# Fitting a helix to a DUF3168 domain-containing protein

Alanines give a binder little to grip, and charged side chains are costly to bury without a partner. The site on this target, a DUF3168 domain-containing protein from Methylobacteriaceae, posed both problems: an alanine-rich helix lay beside an aromatic stretch of strand, with acidic residues in nearby loops.

Target sequence: MIYAGIAALLRADQQLSAVVGDRVYFLDAEQLGDYPDIIQYPSSGAPAETIEGAAPPWTRRISIECRGTTYAEAHRVGEHVLRILNNRVGLADDENIQACRVVSDVPLADDTSSIKRRVLDFRITHSPA

Starting minibinder, 71 residues: SPVYAAFKAFKERTLKTIEEADEAYEEFKRFAEEEAAKTKDPDTKRRISYIIMNYSAHVAYVRLKLREAAQ

The two are predicted to dock like this:
């Protein structure tokens, strides 16, 4: 599964894991308390199981939400995610990434939230490894 | 929730081989799906599916580490 493969890649990077630890989650994290962290989910509210086309390779848009207690922290996490994922190819667990490109990079300015967010959308072309 | 409690316990397992990681995932998934079948509440079913996904991500990381150690 591509989400599991992406999470494994992010958690395996020493610089990023020094900041977020193993706090890379899919959708609503069942335990929210430690920041910074990363949440991944399908972009634009599409169901997680929706796959474009019947046969590989598949192309989908995935949101990587970088969360921190400050904008600088959320920004820093996002820089690591960009370094790891933008233009990435190769093995991601049981998936092979053929193309991975950031297509949106938006800071969410919500002055009412103590948690600051930077959302990176990636367009990812992948197939079974 | 019994699925979340199982998730925490499964994360503490020592997995020494790819086969052990695959077996642990299938065991957890089967348990979680059985728990999801006990309710008609779509929110509870959705939360269980998220926990299955998060355990999938854990075993994917374990498989990555095991492959690196074998190199």
């Amino acid at each position: 599964m591509i989400y599991a493969g992406i999470a494994a890649l992010l958690r395996a990077d020493q610089q990023l894991s020094a900041v977020v630890g193993d706090r890379v989650y899919f959708l609503d994290a069942e335990q929210l308390g430690d920041y910074p962290d990363i949440i991944q989910y399908p972009s634009s509210g599409a169901p997680a199981e929706t796959i474009e086309g019947a046969a590989p390779p598949w192309t989908r848009r995935i949101s990587i939400e970088c969360r921190g207690t400050t904008y600088a922290e959320a920004h820093r996490v996002g820089e690591h995610v960009l370094r790891i994922l933008n233009n990435r190819v190769g093995l991601a667990d049981d998936e092979n990434i053929q193309a991975c490109r950031v297509v949106s990079d938006v800071p969410l300015a919500d002055d009412t939230s103590s948690i600051k967010r930077r959302v990176l959308d990636f367009r990812i072309t992948h197939s079974p490894a | 929730s019994p699925v979340y409690a199982a998730f925490k316990a499964f994360k503490e397992r020592t997995l020494k081989t790819i086969e052990e990681a695959d077996e642990a995932y299938e065991e957890f998934k089967r348990f979680a799906e059985e728990e999801a079948a006990k309710t008609k509440d779509p929110d509870t079913k959705r939360r269980i599916s998220y926990i299955i996904m998060n355990y999938s991500a854990h075993v994917a990381y374990v498989r990555l580490k095991l492959r690196e150690a074998a190199q």

All structures and outcomes here were computed, not measured.

The binder began with most of its contacts on helix 3. Its Tyr50, Met53 and Asn54 gathered around the target's Phe26, while its Ala57, Ala60, Tyr61 and Leu64 covered the target's helix. Binder Arg63 and Arg67 formed salt bridges with target Asp93.

## Ser56Ala and Tyr61Phe

The Ser56Ala, Tyr61Phe candidate looked like an improvement in predicted binding. Ser56 had grazed the target's Ala4, and alanine brushed Met1 as well. Phe61 lay against the target's Ala8, Arg11 and Ala12, as tyrosine had. Each substitution removed a hydroxyl near nonpolar surface, but this candidate alone could not show which mattered. It became the running best.

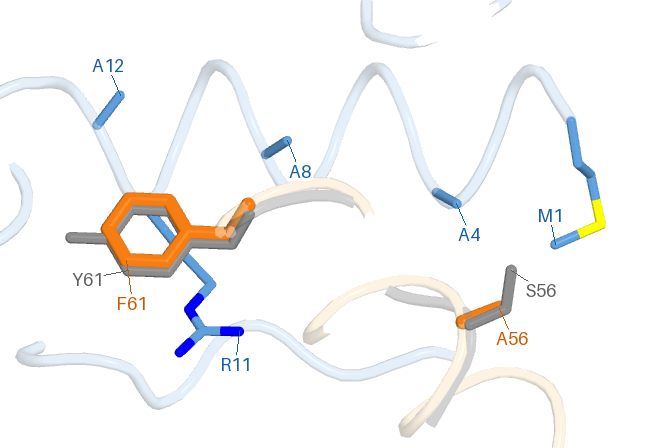
Ser56Ala and Tyr61Phe near target Met1, Ala4, Ala8, Arg11 and Ala12, with old side chains gray, new ones orange and target residues blue. Throughout, dashed lines are the polar contacts of just the one model drawn; only those that persist from model to model count as bonds in the text.

## Tyr4Pro and Ala60Asp

Tyr4Pro and Ala60Asp, when placed in the running best, shifted predicted binding very unfavorably. Tyr4, in helix 1, had rested on the target's Glu30, and Ala60 against its Ala4 and Asp93. The candidate could not be placed reliably on the target. Proline may have distorted helix 1, or the new carboxylate may have repelled Asp93.

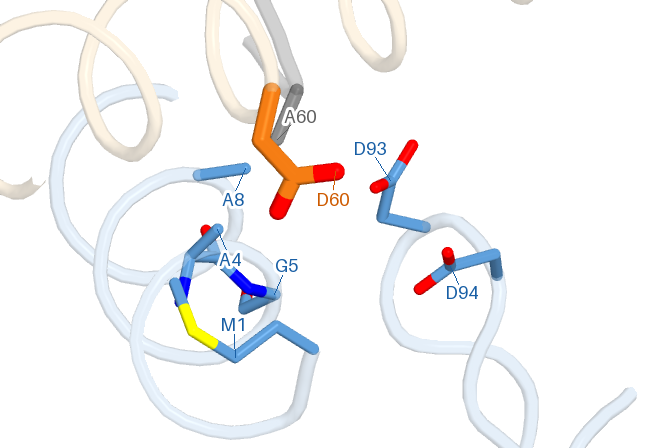
Ala60Asp, laid onto the earlier design's pose, with target Met1, Ala4, Gly5, Ala8, Asp93 and Asp94.

## Ala56Val

Ala56Val was predicted to be affinity-reducing. Valine pressed against the target's Met1 and Ala4, which alanine had only skimmed, so more contact did not mean a better fit. Its branched side chain may have crowded the approach, and valine also favors helices less than alanine does.

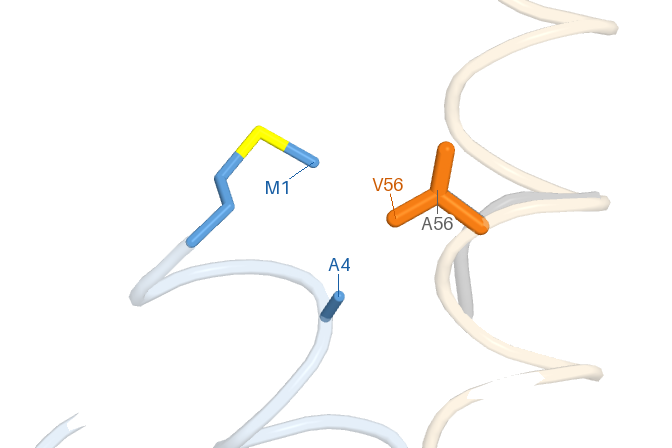
Ala56Val beside target Met1 and Ala4.

## Phe61Tyr and Arg63Tyr

For Phe61Tyr with Arg63Tyr, the computed result was a large loss relative to the running best. No dependable binding arrangement emerged. The first substitution restored the original ring over the target's Ala8, Arg11 and Ala12, while the second removed a charged partner of Asp93. The latter seemed the likelier cause, though the pair could not establish that.

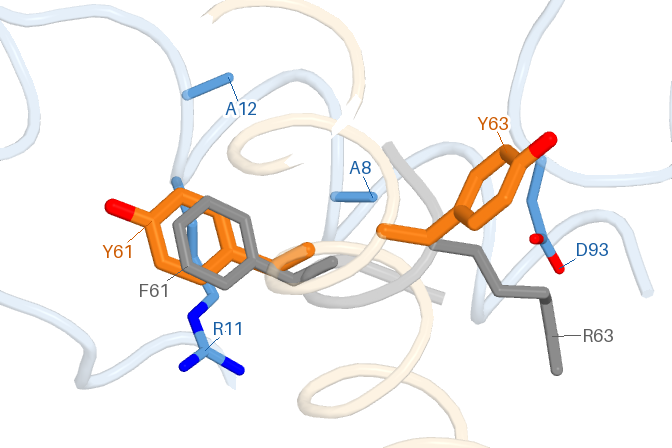
Phe61Tyr and Arg63Tyr with target Ala8, Arg11, Ala12 and Asp93.

## Arg67Val

Arg67Val made the binder's predicted hold much looser. Arginine had formed a salt bridge with the target's Asp93, whereas valine made no lasting contact. A short, neutral side chain presumably could supply neither the reach nor the charge.

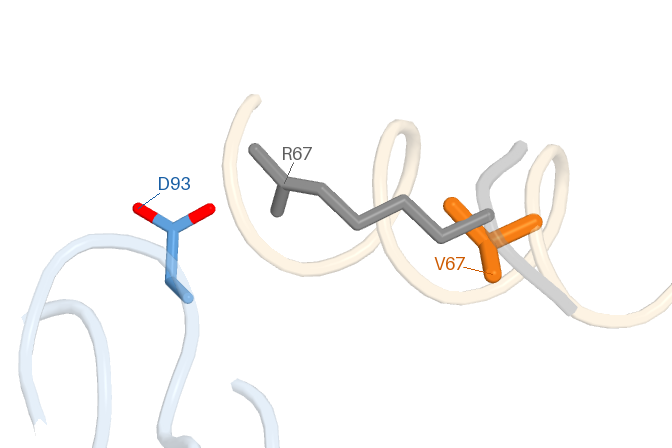
Arg67Val near target Asp93.

## Phe61Tyr

With Phe61Tyr alone, engagement with the target was expected to be preserved. Both rings covered the target's Ala8, Arg11 and Ala12, so the hydroxyl appeared to matter little. This candidate differed from the starting design only by Ser56Ala, which pointed to that substitution as the source of the first gain. The running best kept Phe61.

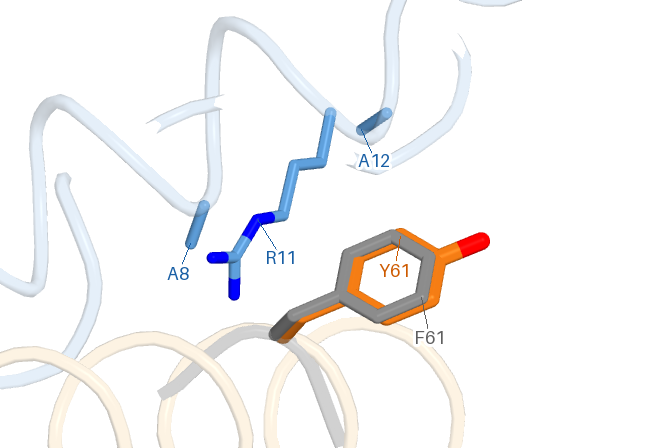
Phe61Tyr against target Ala8, Arg11 and Ala12.

## Tyr4Ala

The Tyr4Ala candidate looked like a step backward in predicted binding. Tyrosine had reached from helix 1 to the target's Glu30, and alanine lost that contact. Since alanine suits a helix well, the missing ring was a likelier explanation than damage to the fold.

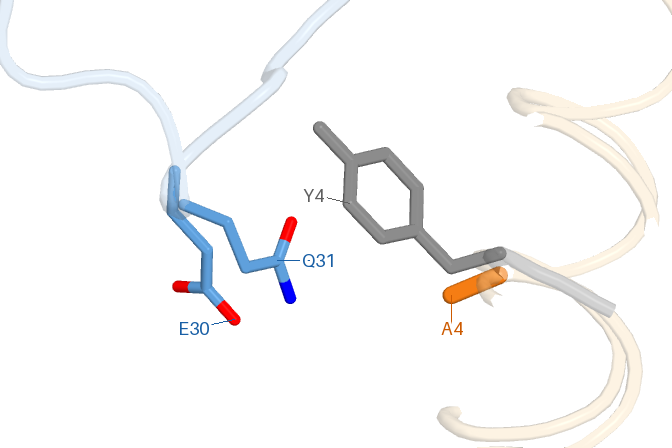
Tyr4Ala near target Glu30 and Gln31.

## Arg63Tyr

Arg63Tyr, placed alone in the running best, shifted predicted binding sharply for the worse. Arginine had paired with the target's Asp93, and with tyrosine the binder's position became uncertain. This substitution was thus sufficient to account for the earlier loss alongside Phe61Tyr. A neutral ring apparently could not stand in for the positive charge.

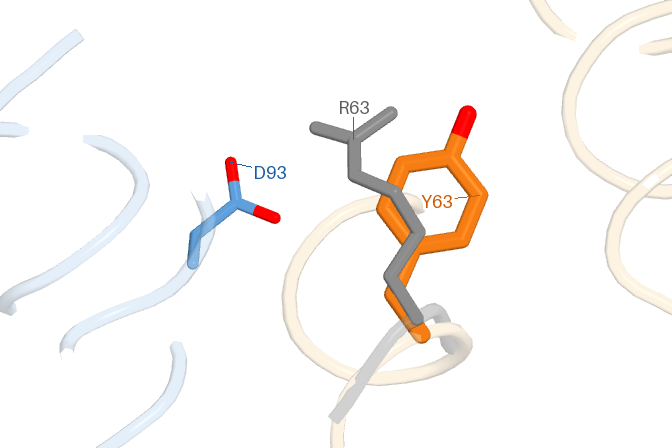
Arg63Tyr near target Asp93.

## Phe61Trp

Phe61Trp was predicted to be strongly affinity-reducing. Tryptophan still met the target's Ala8 and Arg11 but lost Ala12. Because phenylalanine and tyrosine had both been accommodated, the fused rings were probably the wrong size or shape to lie across this stretch of helix.

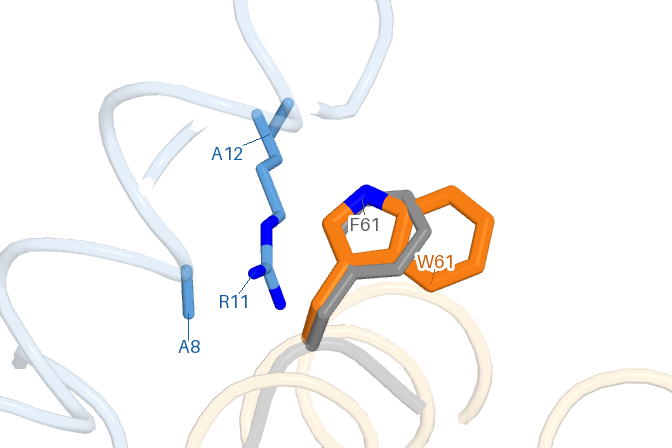
Phe61Trp against target Ala8, Arg11 and Ala12.

## Arg63Glu

For Arg63Glu, the computed result was a steep loss relative to the running best. The substitution replaced a salt-bridge partner of the target's Asp93 with a like charge, and no convincing complex was found. Repulsion may have contributed, but neutral tyrosine had also fared badly, so losing the arginine was probably enough.

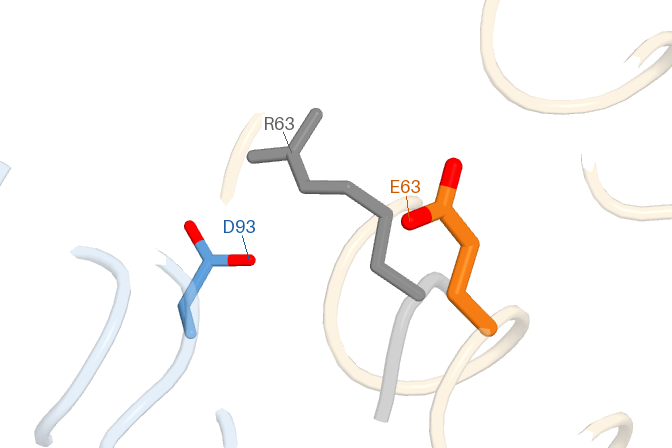
Arg63Glu near target Asp93.

## Ser1Ala

Ser1Ala left the predicted hold neither tighter nor looser. Neither residue, at the binder's N-terminal tip, kept any regular contact with the target, so removing the hydroxyl had little to affect. Ser1 stayed in the running best.

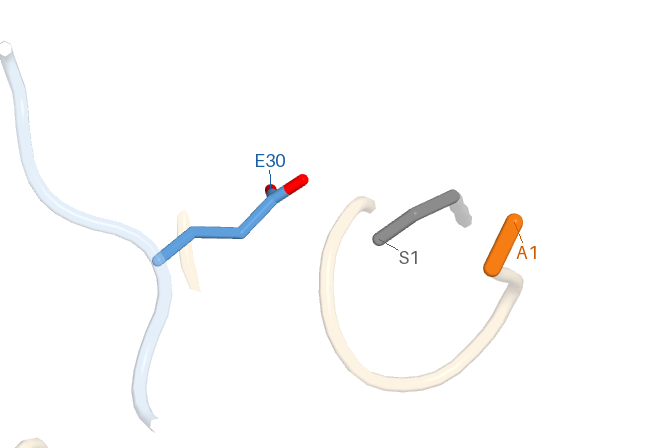
Ser1Ala shown with target Glu30.

## Phe7Pro and Arg67Gln

With Phe7Pro and Arg67Gln, engagement was expected to be severely impaired. Phe7 had made no persistent target contact, Arg67 had paired with the target's Asp93, and the candidate had no trustworthy placement. Proline could have disrupted helix 1, while glutamine removed a charge, as valine had. Their effects could not be separated.

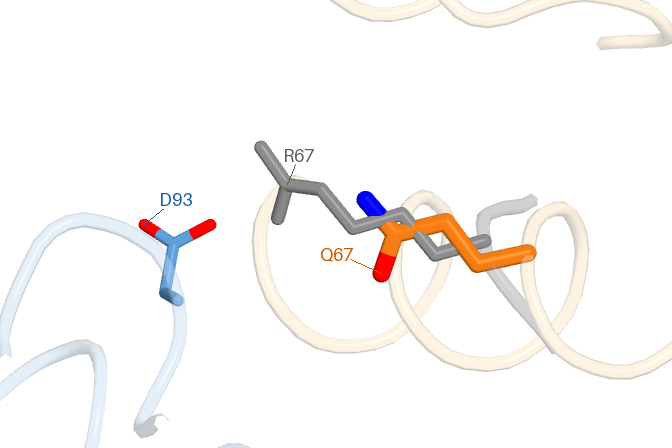
Arg67Gln near target Asp93.

## Tyr50Asp

Tyr50Asp looked like an improvement in predicted binding. Aspartate, in helix 3, sat against the target's Phe26 and Leu27, just as tyrosine had. Those contacts did not explain why a small, charged residue should do better beside nonpolar neighbors. Asp50 was carried into the running best.

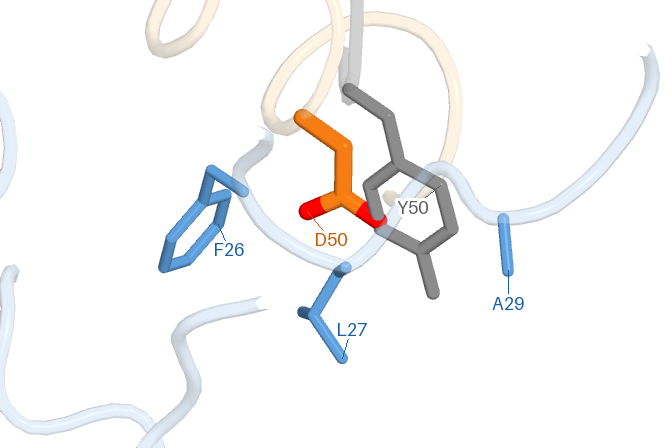
Tyr50Asp beside target Phe26, Leu27 and Ala29.

## Ala57Gly

Ala57Gly, when placed in the running best, shifted predicted binding favorably. Alanine had sat firmly against the target's Ala4, whereas glycine lightly touched Ala4, Ala7 and Arg11. Glycine usually costs helix stability, but removing the methyl group may have let the two helices settle closer. The running best now included Gly57.

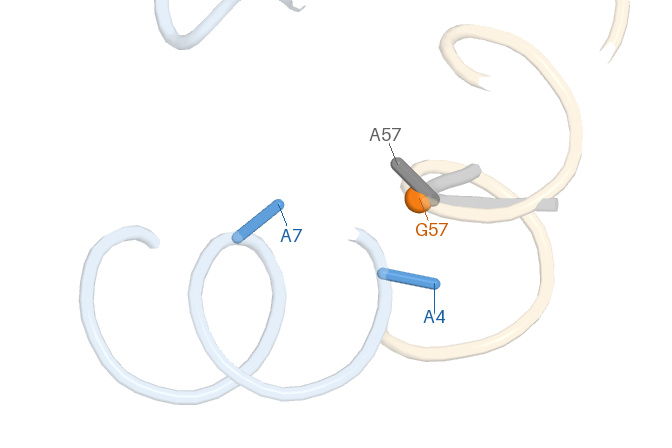
Ala57Gly facing target Ala4 and Ala7.

## His58Tyr and Phe61Gln

His58Tyr with Phe61Gln was predicted to be strongly affinity-reducing. His58 had only brushed the target's Arg11, while Phe61 had covered Ala8, Arg11 and Ala12. The new complex was too uncertain to read contacts from. Trading the ring at 61 for a polar amide was a plausible cause, but added bulk at 58 could not be excluded.

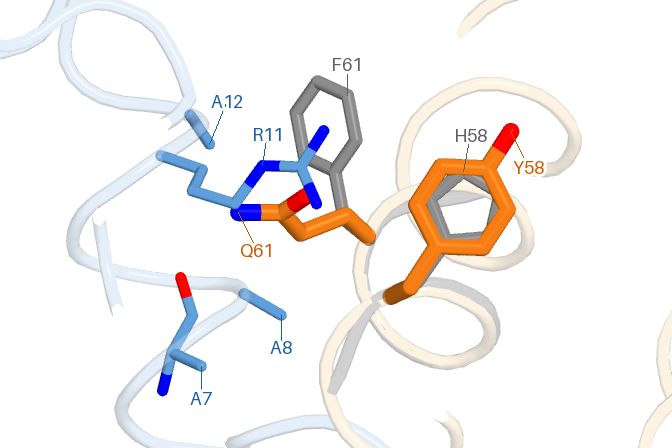
Phe61Gln and His58Tyr, laid onto the earlier design's pose, with target Ala7, Ala8, Arg11 and Ala12.

## Lys11Leu and Asp50Leu

For Lys11Leu with Asp50Leu, the computed result was a large loss relative to the running best. Binder position 11, in helix 1, stayed clear of any sustained target contact, and Leu50 met the target's Phe26 and Leu27 as aspartate had. The contacts left the loss unexplained. It fitted a preference for aspartate at 50, but Lys11Leu might also have contributed.

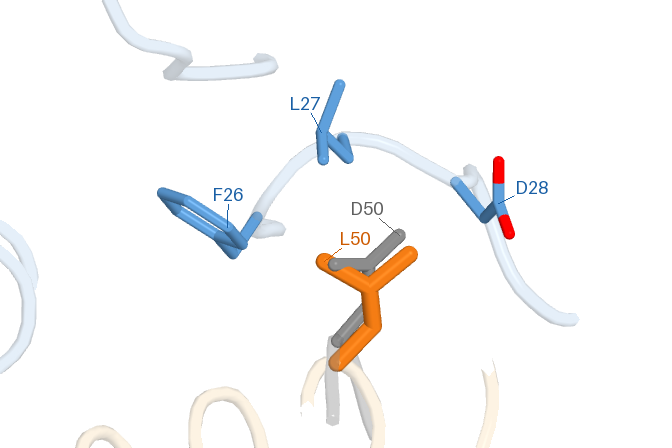
Asp50Leu beside target Phe26, Leu27 and Asp28.

## What this target wants from a binder

The best design carried Tyr50Asp, Ser56Ala, Ala57Gly and Tyr61Phe. Its predicted binding was far better than that of the starting design, and its interface was modelled with confidence.

Final sequence: SPVYAAFKAFKERTLKTIEEADEAYEEFKRFAEEEAAKTKDPDTKRRISDIIMNYAGHVAFVRLKLREAAQ

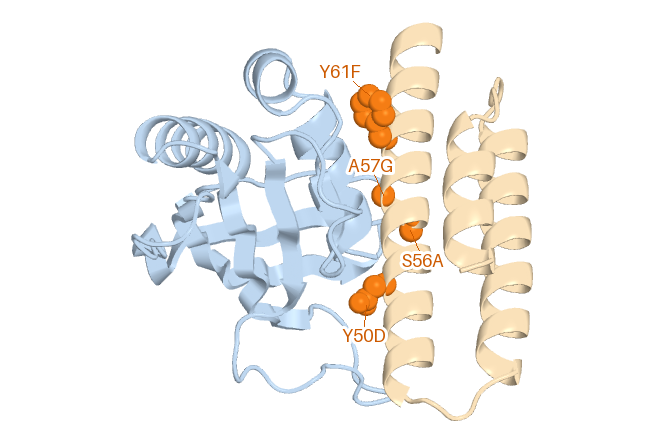
The whole final complex, with the target pale blue, the binder pale orange and the side chains that differ from the start as orange spheres.

The predictions favored arginine at binder positions 63 and 67, both paired with the target's Asp93. Every candidate that replaced either one fared far worse.

Facing the target's Ala4, they favored very small binder residues: alanine at 56 and glycine at 57. Ala60 remained there too, although it was only changed as part of a pair. Binder position 61 suited phenylalanine or tyrosine over the target's Ala8, Arg11 and Ala12. Elsewhere, tyrosine was preferred to alanine at binder position 4, against target Glu30, and aspartate to tyrosine at 50, beside target Phe26 and Leu27.

The rest of the modelled interface came from binder residues that were never varied. Met53 lay against the target's Met1, Tyr3 and Phe26, and Leu64 against its Ala8 and Ala12. Asn54 met the target's Tyr25 and Phe26 and hydrogen-bonded to the Phe26 backbone.

The predictions argued against losing either arginine, removing the ring at 4, or adding bulk with valine at 56 or tryptophan at 61. Prolines in helix 1, aspartate at 60, glutamine at 61 and leucine at 50 were suspect, but appeared only in paired substitutions. Overall, they favored a binder helix with small side chains at its closest approach, a single aromatic ring beside them, and positive charges reaching to the target's Asp93.